Client: The target is a rhodanese domain-containing protein from Pseudomonadota: MNDTIEISASSAIELVKLDLACLIDIRQPFELEAEGTIANAISLPLFQLKKSLGHALNEEEQELLDADLPDPHDVQHFLQLINGLHYTKERILICVCNSGRRSLPATQLFRELGYQRVFSLRGGYRALT

The starting design is an 86-residue minibinder: SPKMSYREVERAIVRLLALQRQRMGEAQALGKPAVIAVVQEIHPKGIAIYRDLTRADETDDAARAELQSRLEALQAEFERLYRAAQ

Predicted structure:
Amino acid sequence: MNDTIEISASSAIELVKLDLACLIDIRQPFELEAEGTIANAISLPLFQLKKSLGHALNEEEQELLDADLPDPHDVQHFLQLINGLHYTKERILICVCNSGRRSLPATQLFRELGYQRVFSLRGGYRALT
Amino acid sequence: SPKMSYREVERAIVRLLALQRQRMGEAQALGKPAVIAVVQEIHPKGIAIYRDLTRADETDDAARAELQSRLEALQAEFERLYRAAQ
Repeated sequence: MNDTIEISASSAIELVKLDLACLIDIRQPFELEAEGTIANAISLPLFQLKKSLGHALNEEEQELLDADLPDPHDVQHFLQLINGLHYTKERILICVCNSGRRSLPATQLFRELGYQRVFSLRGGYRALT
Repeated sequence: SPKMSYREVERAIVRLLALQRQRMGEAQALGKPAVIAVVQEIHPKGIAIYRDLTRADETDDAARAELQSRLEALQAEFERLYRAAQ
């Protein structure tokens, strides 16, 4: 596994088409209301994940978490699904946000949790549209 | 009102959405249907401003200024309706 943490949109699209990768949409639900969803991506909002793991949120991160109307996600359910895709089905995981800024630290978080084949989509959702 | 940067407008919209979430939760807990209706009316307007901002060129000062004006109008509208609905 190379140490490069980013993947281009063209490479990500090809890996997904070959069923070798799965997109993880780490955007907050209000962003999905505004921008739309990504077909077949697993939705795991980053700040819900960080909070469920006991990580501290800075002021801007807390504001983003607080912007959602009550819409509970089952973080443990989605983590179990992601884990199965990564290890059992040997899928590469690709984190996606709107611009690529938040998917970098999301990828690092997954790698700290033990996921090895995790990448950040360069340019985010905007690079797919 | 003072000119806000693109990032300041973005964060102000996020804060408005967060305030709406807080008010919705309080209203649900206290059984205040008029406040719930106000939040439901205003929330899509805030989402629309956020969407238009993220689609705008960050260097387009005219677009940013118009979105700032829409945000300030929506903030004032929410405040008035919320106070009336309490």

How does it sit?

Consultant: Two binder helices lie against a largely acidic surface. On helix 1, Arg11 and Arg15 form salt bridges with target Glu63, Val14 and Leu17 make nonpolar contacts, and Arg21 reaches the target loop around Leu69. Helix 2 runs along target Phe30 to Glu35, using His43, Ile47, Tyr50, Arg51 and Thr54. All structures and binding effects here are computed, not measured.

Client: Round 1 gives the binder tyrosine in place of Ala18, arginine in place of Ile47 and phenylalanine in place of Arg51. On the target, Ala18 touches Asp66, Ile47 meets Glu33 and Ala34, and Arg51 meets Ala34. What happens?

Consultant: The predicted effect is strongly negative, so the start remains our reference, the best design so far. No reliable binding arrangement emerges, leaving no contacts to explain why.

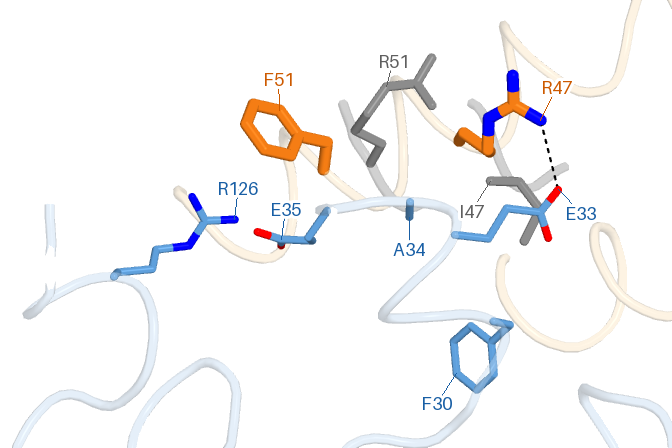
Arginine at 47 and phenylalanine at 51 near target Glu33 and Ala34, with old side chains gray, new ones orange and target residues blue. These views use one predicted model apiece and draw its polar contacts as dashes; some don't hold up in repeat predictions, and the text doesn't count them.

Client: Round 2 tries glutamine in place of Gly25, which has no steady contact, and asparagine in place of Thr54, which hydrogen-bonds to target Glu35.

Consultant: This is expected to help, and both edits enter the reference. Asn54 keeps the hydrogen bond, while binder Gln25, Arg21 and Met24 all gain contact with target Pro70. Better coverage of that loop may be the reason, though neither edit is tested alone.

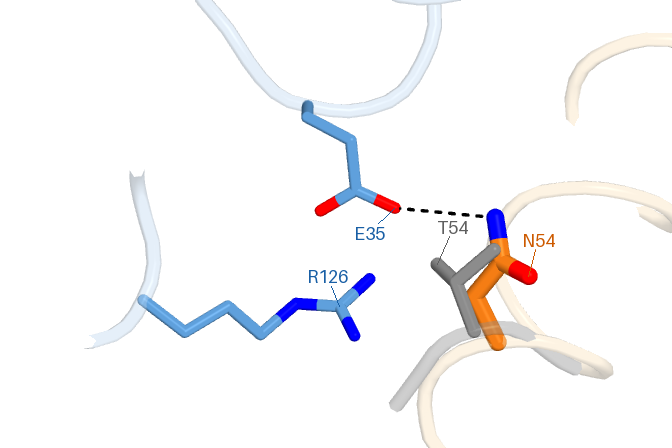
Asparagine in place of Thr54, near target Glu35 and Arg126.

Client: Round 3 has alanine in place of Val14 and lysine in place of Ile47. The valine touches target Glu63 and Leu64, the isoleucine target Phe30, Glu33 and Ala34.

Consultant: The pair is expected to hurt badly. Lys47 forms a salt bridge with target Glu33 but loses target Ala34, and Ala14 loses target Leu64. Binder His43 also gives up its hydrogen bond to that glutamate. New charge pairs apparently cannot replace the lost packing.

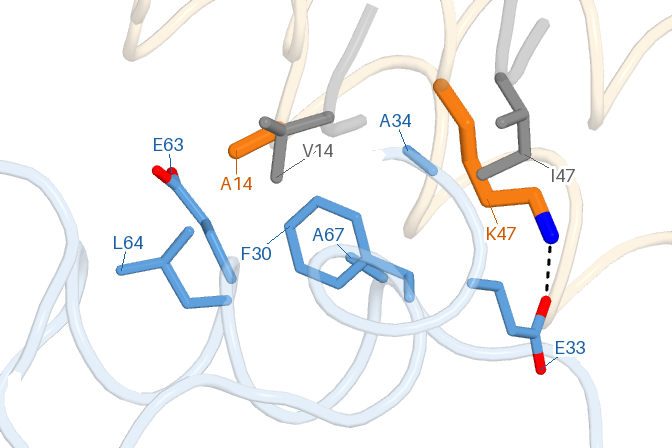
Lysine at 47 and alanine at 14, with target Phe30, Glu33, Glu63 and Leu64.

Client: Round 4 puts tyrosine in place of Arg21 and phenylalanine in place of Gln28. Arg21 lies along the target loop, hydrogen-bonding to the backbone of target Leu65 and Asp68; Gln28 only grazes target Pro70.

Consultant: The predicted effect is very negative, with no dependable placement of the binder. Rigid rings may fit poorly beside the loop.

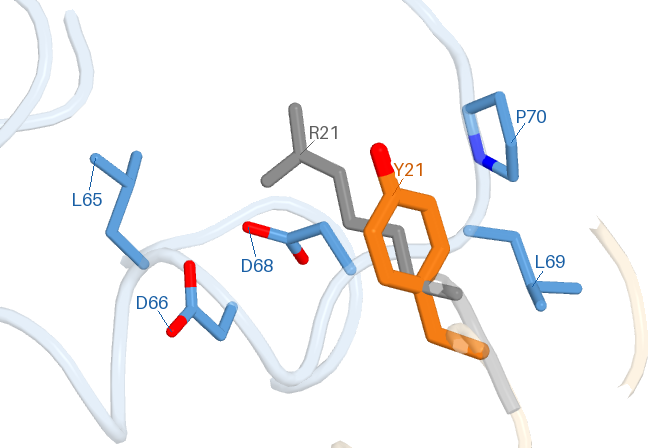
Tyrosine in place of Arg21, beside target Leu65, Asp68 and Leu69.

Client: What about round 5, with leucine in place of Ala18, phenylalanine in place of Tyr50 and glutamate in place of Arg51? Their target partners are, respectively, Asp66, Phe30 with Glu31, and Ala34.

Consultant: Together they are expected to hurt greatly. The complex is uncertain, but a glutamate facing an acidic surface is one plausible liability.

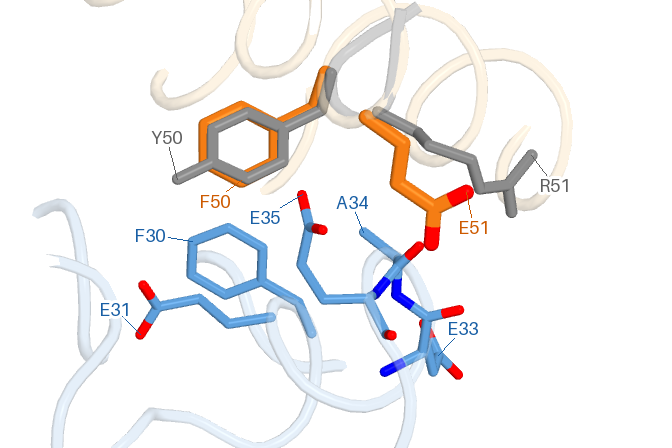
Phenylalanine at 50 and glutamate at 51, laid onto the reference pose near target Phe30, Glu31 and Ala34.

Client: Round 6 uses proline in place of Arg11, now just brushing target Glu60, and glutamine in place of Arg15, which pairs with target Glu63.

Consultant: A large negative effect is predicted. Pro11 has no steady contact, Gln15 scarcely reaches target Glu63, and binder Arg7 loses a salt bridge to target Glu60. Removing positive charge probably costs attraction, and proline may distort the helix.

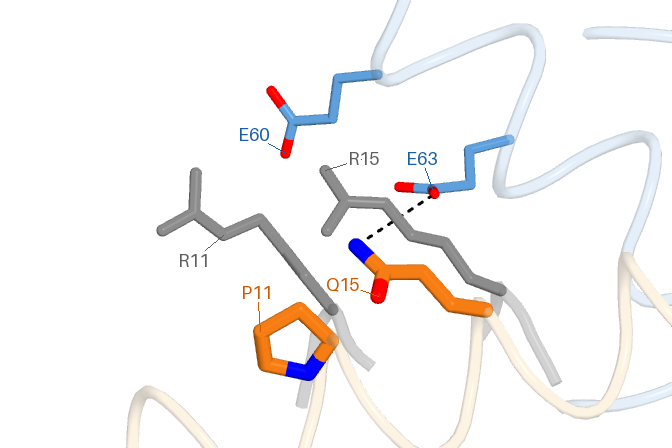
Glutamine at 15 and proline at 11, with target Glu60 and Glu63.

Client: Round 7 brings phenylalanine in place of Ala18, next to target Asp66, and arginine in place of Tyr50, which rests on target Phe30 and Glu31.

Consultant: These are expected to hurt severely, and the binder finds no trustworthy position. Crowding at 18 or losing the ring at 50 could be responsible.

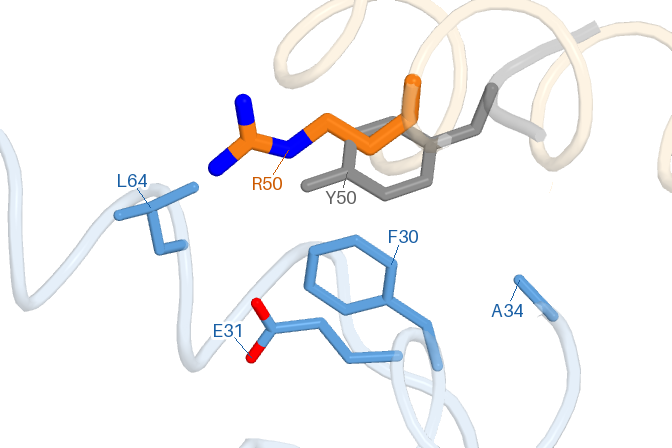
Arginine in place of Tyr50, near target Phe30 and Glu31.

Client: Round 8 has alanine in place of both Arg21 and Gln25, plus asparagine in place of Ile47. The first two contact the target loop, including Pro70; the isoleucine covers target Phe30, Glu33 and Ala34.

Consultant: The predicted effect is about neutral, and the reference stays. Ala21 retains only target Leu69, Ala25 skims target Pro70, and Asn47 retains target Ala34. Binder Met24 gains target Leu69, and binder His43 trades target Glu33 for the backbone of target Ala67. Arg21's hydrogen bonds seem dispensable, perhaps because neighbours compensate.

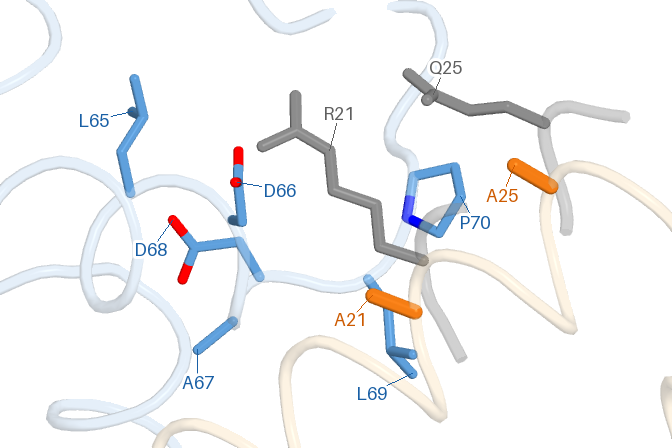
Alanines at 21 and 25, beside target Asp68, Leu69 and Pro70.

Client: Round 9 sets asparagine in place of Leu17 and tyrosine in place of Ile47. Both old residues touch target Phe30, and the leucine also meets target Ala67.

Consultant: The predicted effect is sharply negative. No convincing complex forms, possibly because asparagine is too polar for this patch or tyrosine too large.

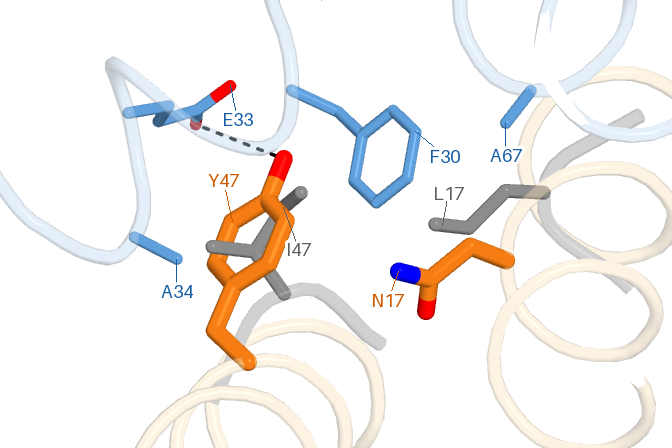
Tyrosine at 47 and asparagine at 17, with target Phe30, Ala34 and Ala67.

Client: And round 10, with tyrosine in place of Ala18, against target Asp66, and aspartate in place of Met24, against target Pro70?

Consultant: That is expected to hurt a great deal. Tyr18 touches target Asp66 and Ala67, but binder Leu17, Arg21 and His43 all lose packing, and Asp24 has no stable partner. The ring may wedge the surfaces apart, while aspartate is a poor match for proline.

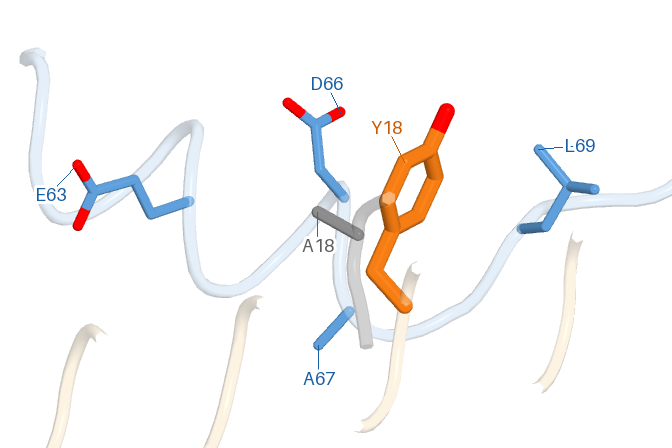
Tyrosine in place of Ala18, near target Asp66 and Ala67.

Client: Round 11 combines glycine in place of Leu17 with leucine in place of both Arg21 and Tyr50. Leu17 and Tyr50 contact target Phe30, and Arg21 the loop.

Consultant: The prediction is heavily negative, and the binder's placement is unresolved. Stripping side chains from around target Phe30 is a likely cost, and glycine may also loosen the helix.

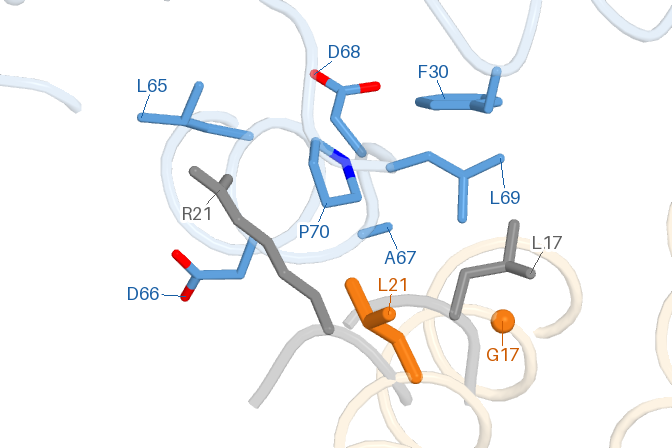
Leucine at 21 and glycine at 17, with target Phe30, Ala67 and Leu69.

Client: Round 12 offers tyrosine in place of Leu17, which touches target Phe30 and Ala67, and isoleucine in place of Gln25, which touches target Pro70.

Consultant: The predicted effect is negative, though less severe. Both new residues keep the same partners, so the contacts do not explain it.

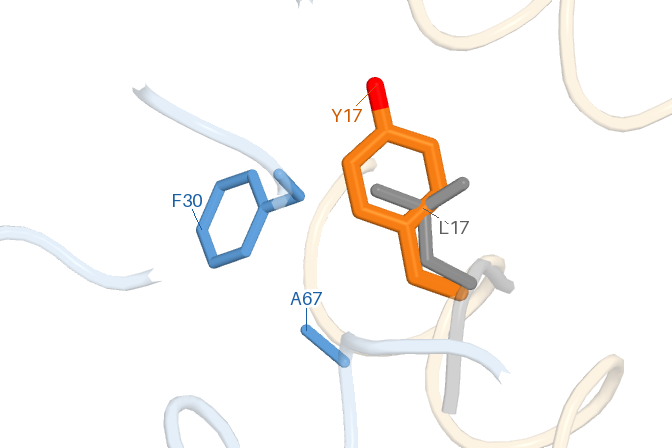
Tyrosine in place of Leu17, beside target Phe30 and Ala67.

Client: Round 13 has proline in place of Ala18, by target Asp66, and tyrosine in place of Ile47, by target Phe30, Glu33 and Ala34.

Consultant: This is expected to hurt substantially, and yields no credible pose. Proline may break helix 1, though Tyr47 is also a suspect, having appeared in round 9.

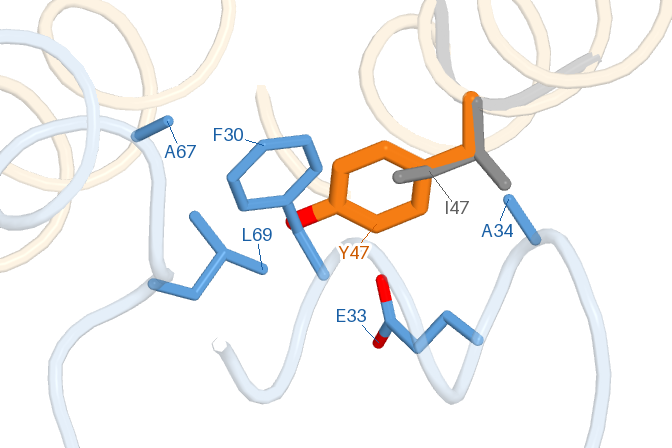
Tyrosine in place of Ile47, laid onto the reference pose near target Phe30, Glu33 and Ala34.

Client: Round 14 takes tyrosine in place of Arg21, glutamate in place of Arg51 and lysine in place of Arg55. The first arginine contacts the target loop, the second target Ala34, and the third nothing consistently.

Consultant: The predicted effect is strongly negative, without a reliable complex. Tyr21 and Glu51 each featured in earlier setbacks, but their effects cannot be separated.

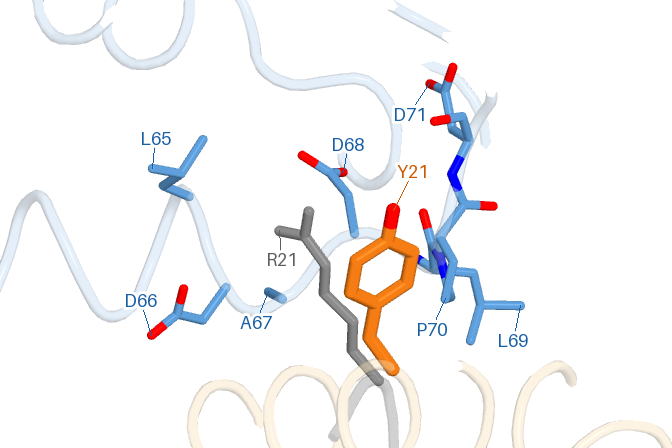
Tyrosine in place of Arg21, laid onto the reference pose beside target Asp68, Leu69 and Pro70.

Client: How about round 15: tyrosine in place of Met24, on target Pro70, and methionine in place of Arg51, on target Ala34?

Consultant: It is expected to hurt markedly. Tyr24 covers target Leu69 and Pro70, and Met51 shifts to target Glu31 and Glu35. However, binder Leu17 loses target Phe30, and binder His43 its bond to target Glu33. The new contacts may come at the expense of the central fit.

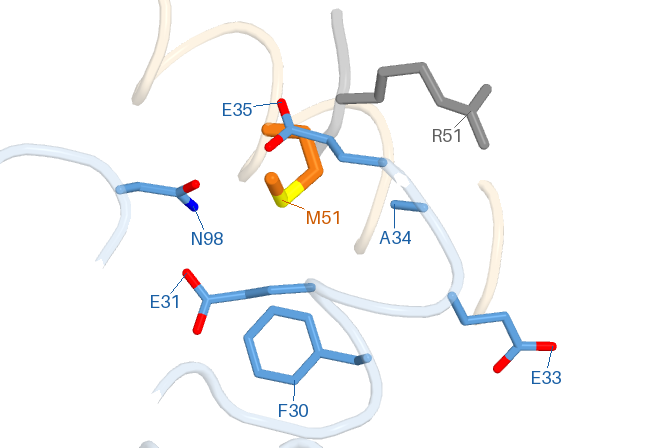
Methionine in place of Arg51, near target Glu31, Ala34 and Glu35.

Client: Round 16 puts methionine in place of Ala18 and isoleucine in place of Gln25, which touch target Asp66 and Pro70 respectively.

Consultant: A negative effect is predicted. Met18 adds target Glu63 and Ile25 keeps target Pro70, but binder His43 loses its bond to target Glu33. Bulk at 18 may shift the binder, although Ile25, shared with round 12, could also be responsible.

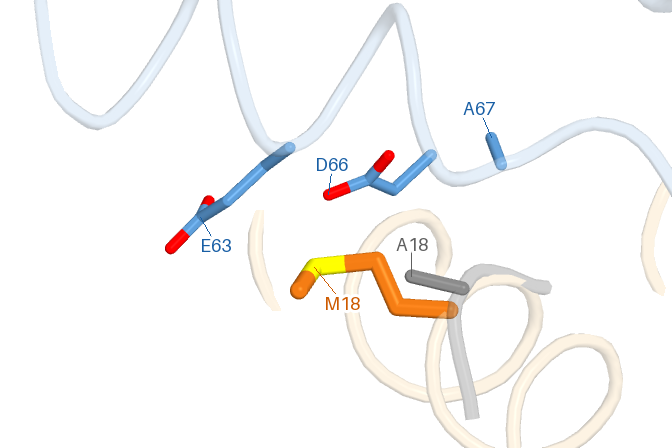
Methionine in place of Ala18, with target Glu63, Asp66 and Ala67.

Client: Round 17 tries glutamate in place of Ala29, which has no steady contact, and arginine in place of His43, which hydrogen-bonds to target Glu33 and touches target Leu69.

Consultant: The predicted effect is positive, and both edits join the reference. Arg43 forms a salt bridge with target Glu33, bonds to the backbone of target Ala67 and keeps target Leu69. Binder Met24 gains that leucine too, while binder Gln25 eases off target Pro70. Glu29 stays clear of the target, so arginine's reach and charge are the likelier explanation, though not an isolated one.

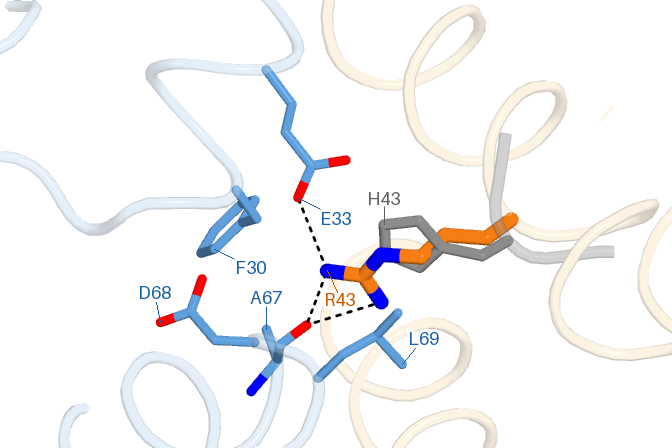
Arginine in place of His43, near target Glu33, Ala67 and Leu69.

Client: Round 18 has alanine in place of both Arg21 and Gln25, and threonine in place of Asn54. Arg21 lies along the loop, bonding to target Asp68's backbone. Gln25 now grazes target Pro70, and Asn54 target Glu35, Asn98 and Arg126.

Consultant: This is expected to help, and becomes the reference. Ala21 touches only target Leu69, Ala25 and Thr54 make faint contacts, and binder Ile47 loses target Phe30. The contacts do not explain the gain; alanine's preference for helices might contribute.

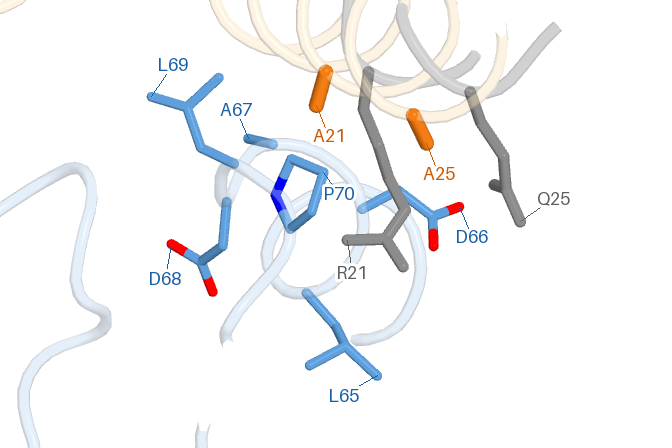
Alanines at 21 and 25, with target Asp66, Asp68, Leu69 and Pro70.

Client: Which design is best overall?

Consultant: The one from round 18, predicted to bind far better than the start, with a confidently modelled interface. It carries Ala21, Ala25, Glu29 and Arg43, with position 54 back to threonine: SPKMSYREVERAIVRLLALQAQRMAEAQELGKPAVIAVVQEIRPKGIAIYRDLTRADETDDAARAELQSRLEALQAEFERLYRAAQ

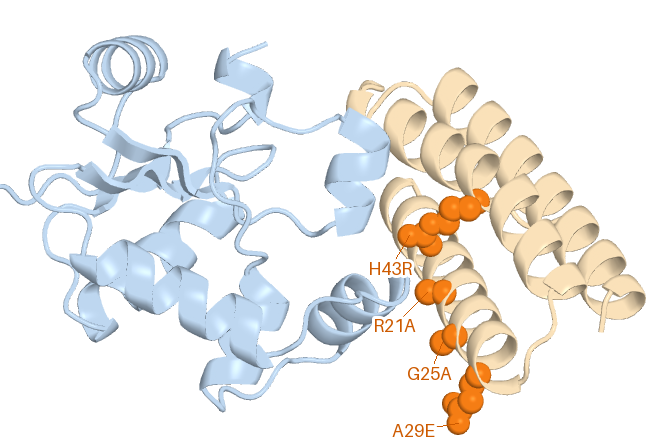
The final complex, with the target pale blue, the binder pale orange and side chains that differ from the start as orange spheres.

Client: So what does this target want from a binder?

Consultant: The predictions favor a nonpolar centre bordered by positive charge. Binder Leu17 and Tyr50 cover target Phe30, while Val14 and Ile47 supply branched side chains against target Leu64 and Ala34. Around them, binder Arg11 and Arg15 pair with target Glu63, Arg55 with target Glu35, and Arg51 rests on target Ala34. Arginine at 43 links target Glu33 to the backbone by the loop. At the loop itself, binder Met24 covers target Leu69 and Pro70, and alanine suffices at 21 and 25.

They also favor keeping alanine at 18, since every variant replacing it fares worse. They disfavor helix prolines, acidic residues at 24 or 51, tyrosine at 21 or 47, and giving up central packing for extra salt bridges. Because every round combines edits, these preferences for single positions remain inferences.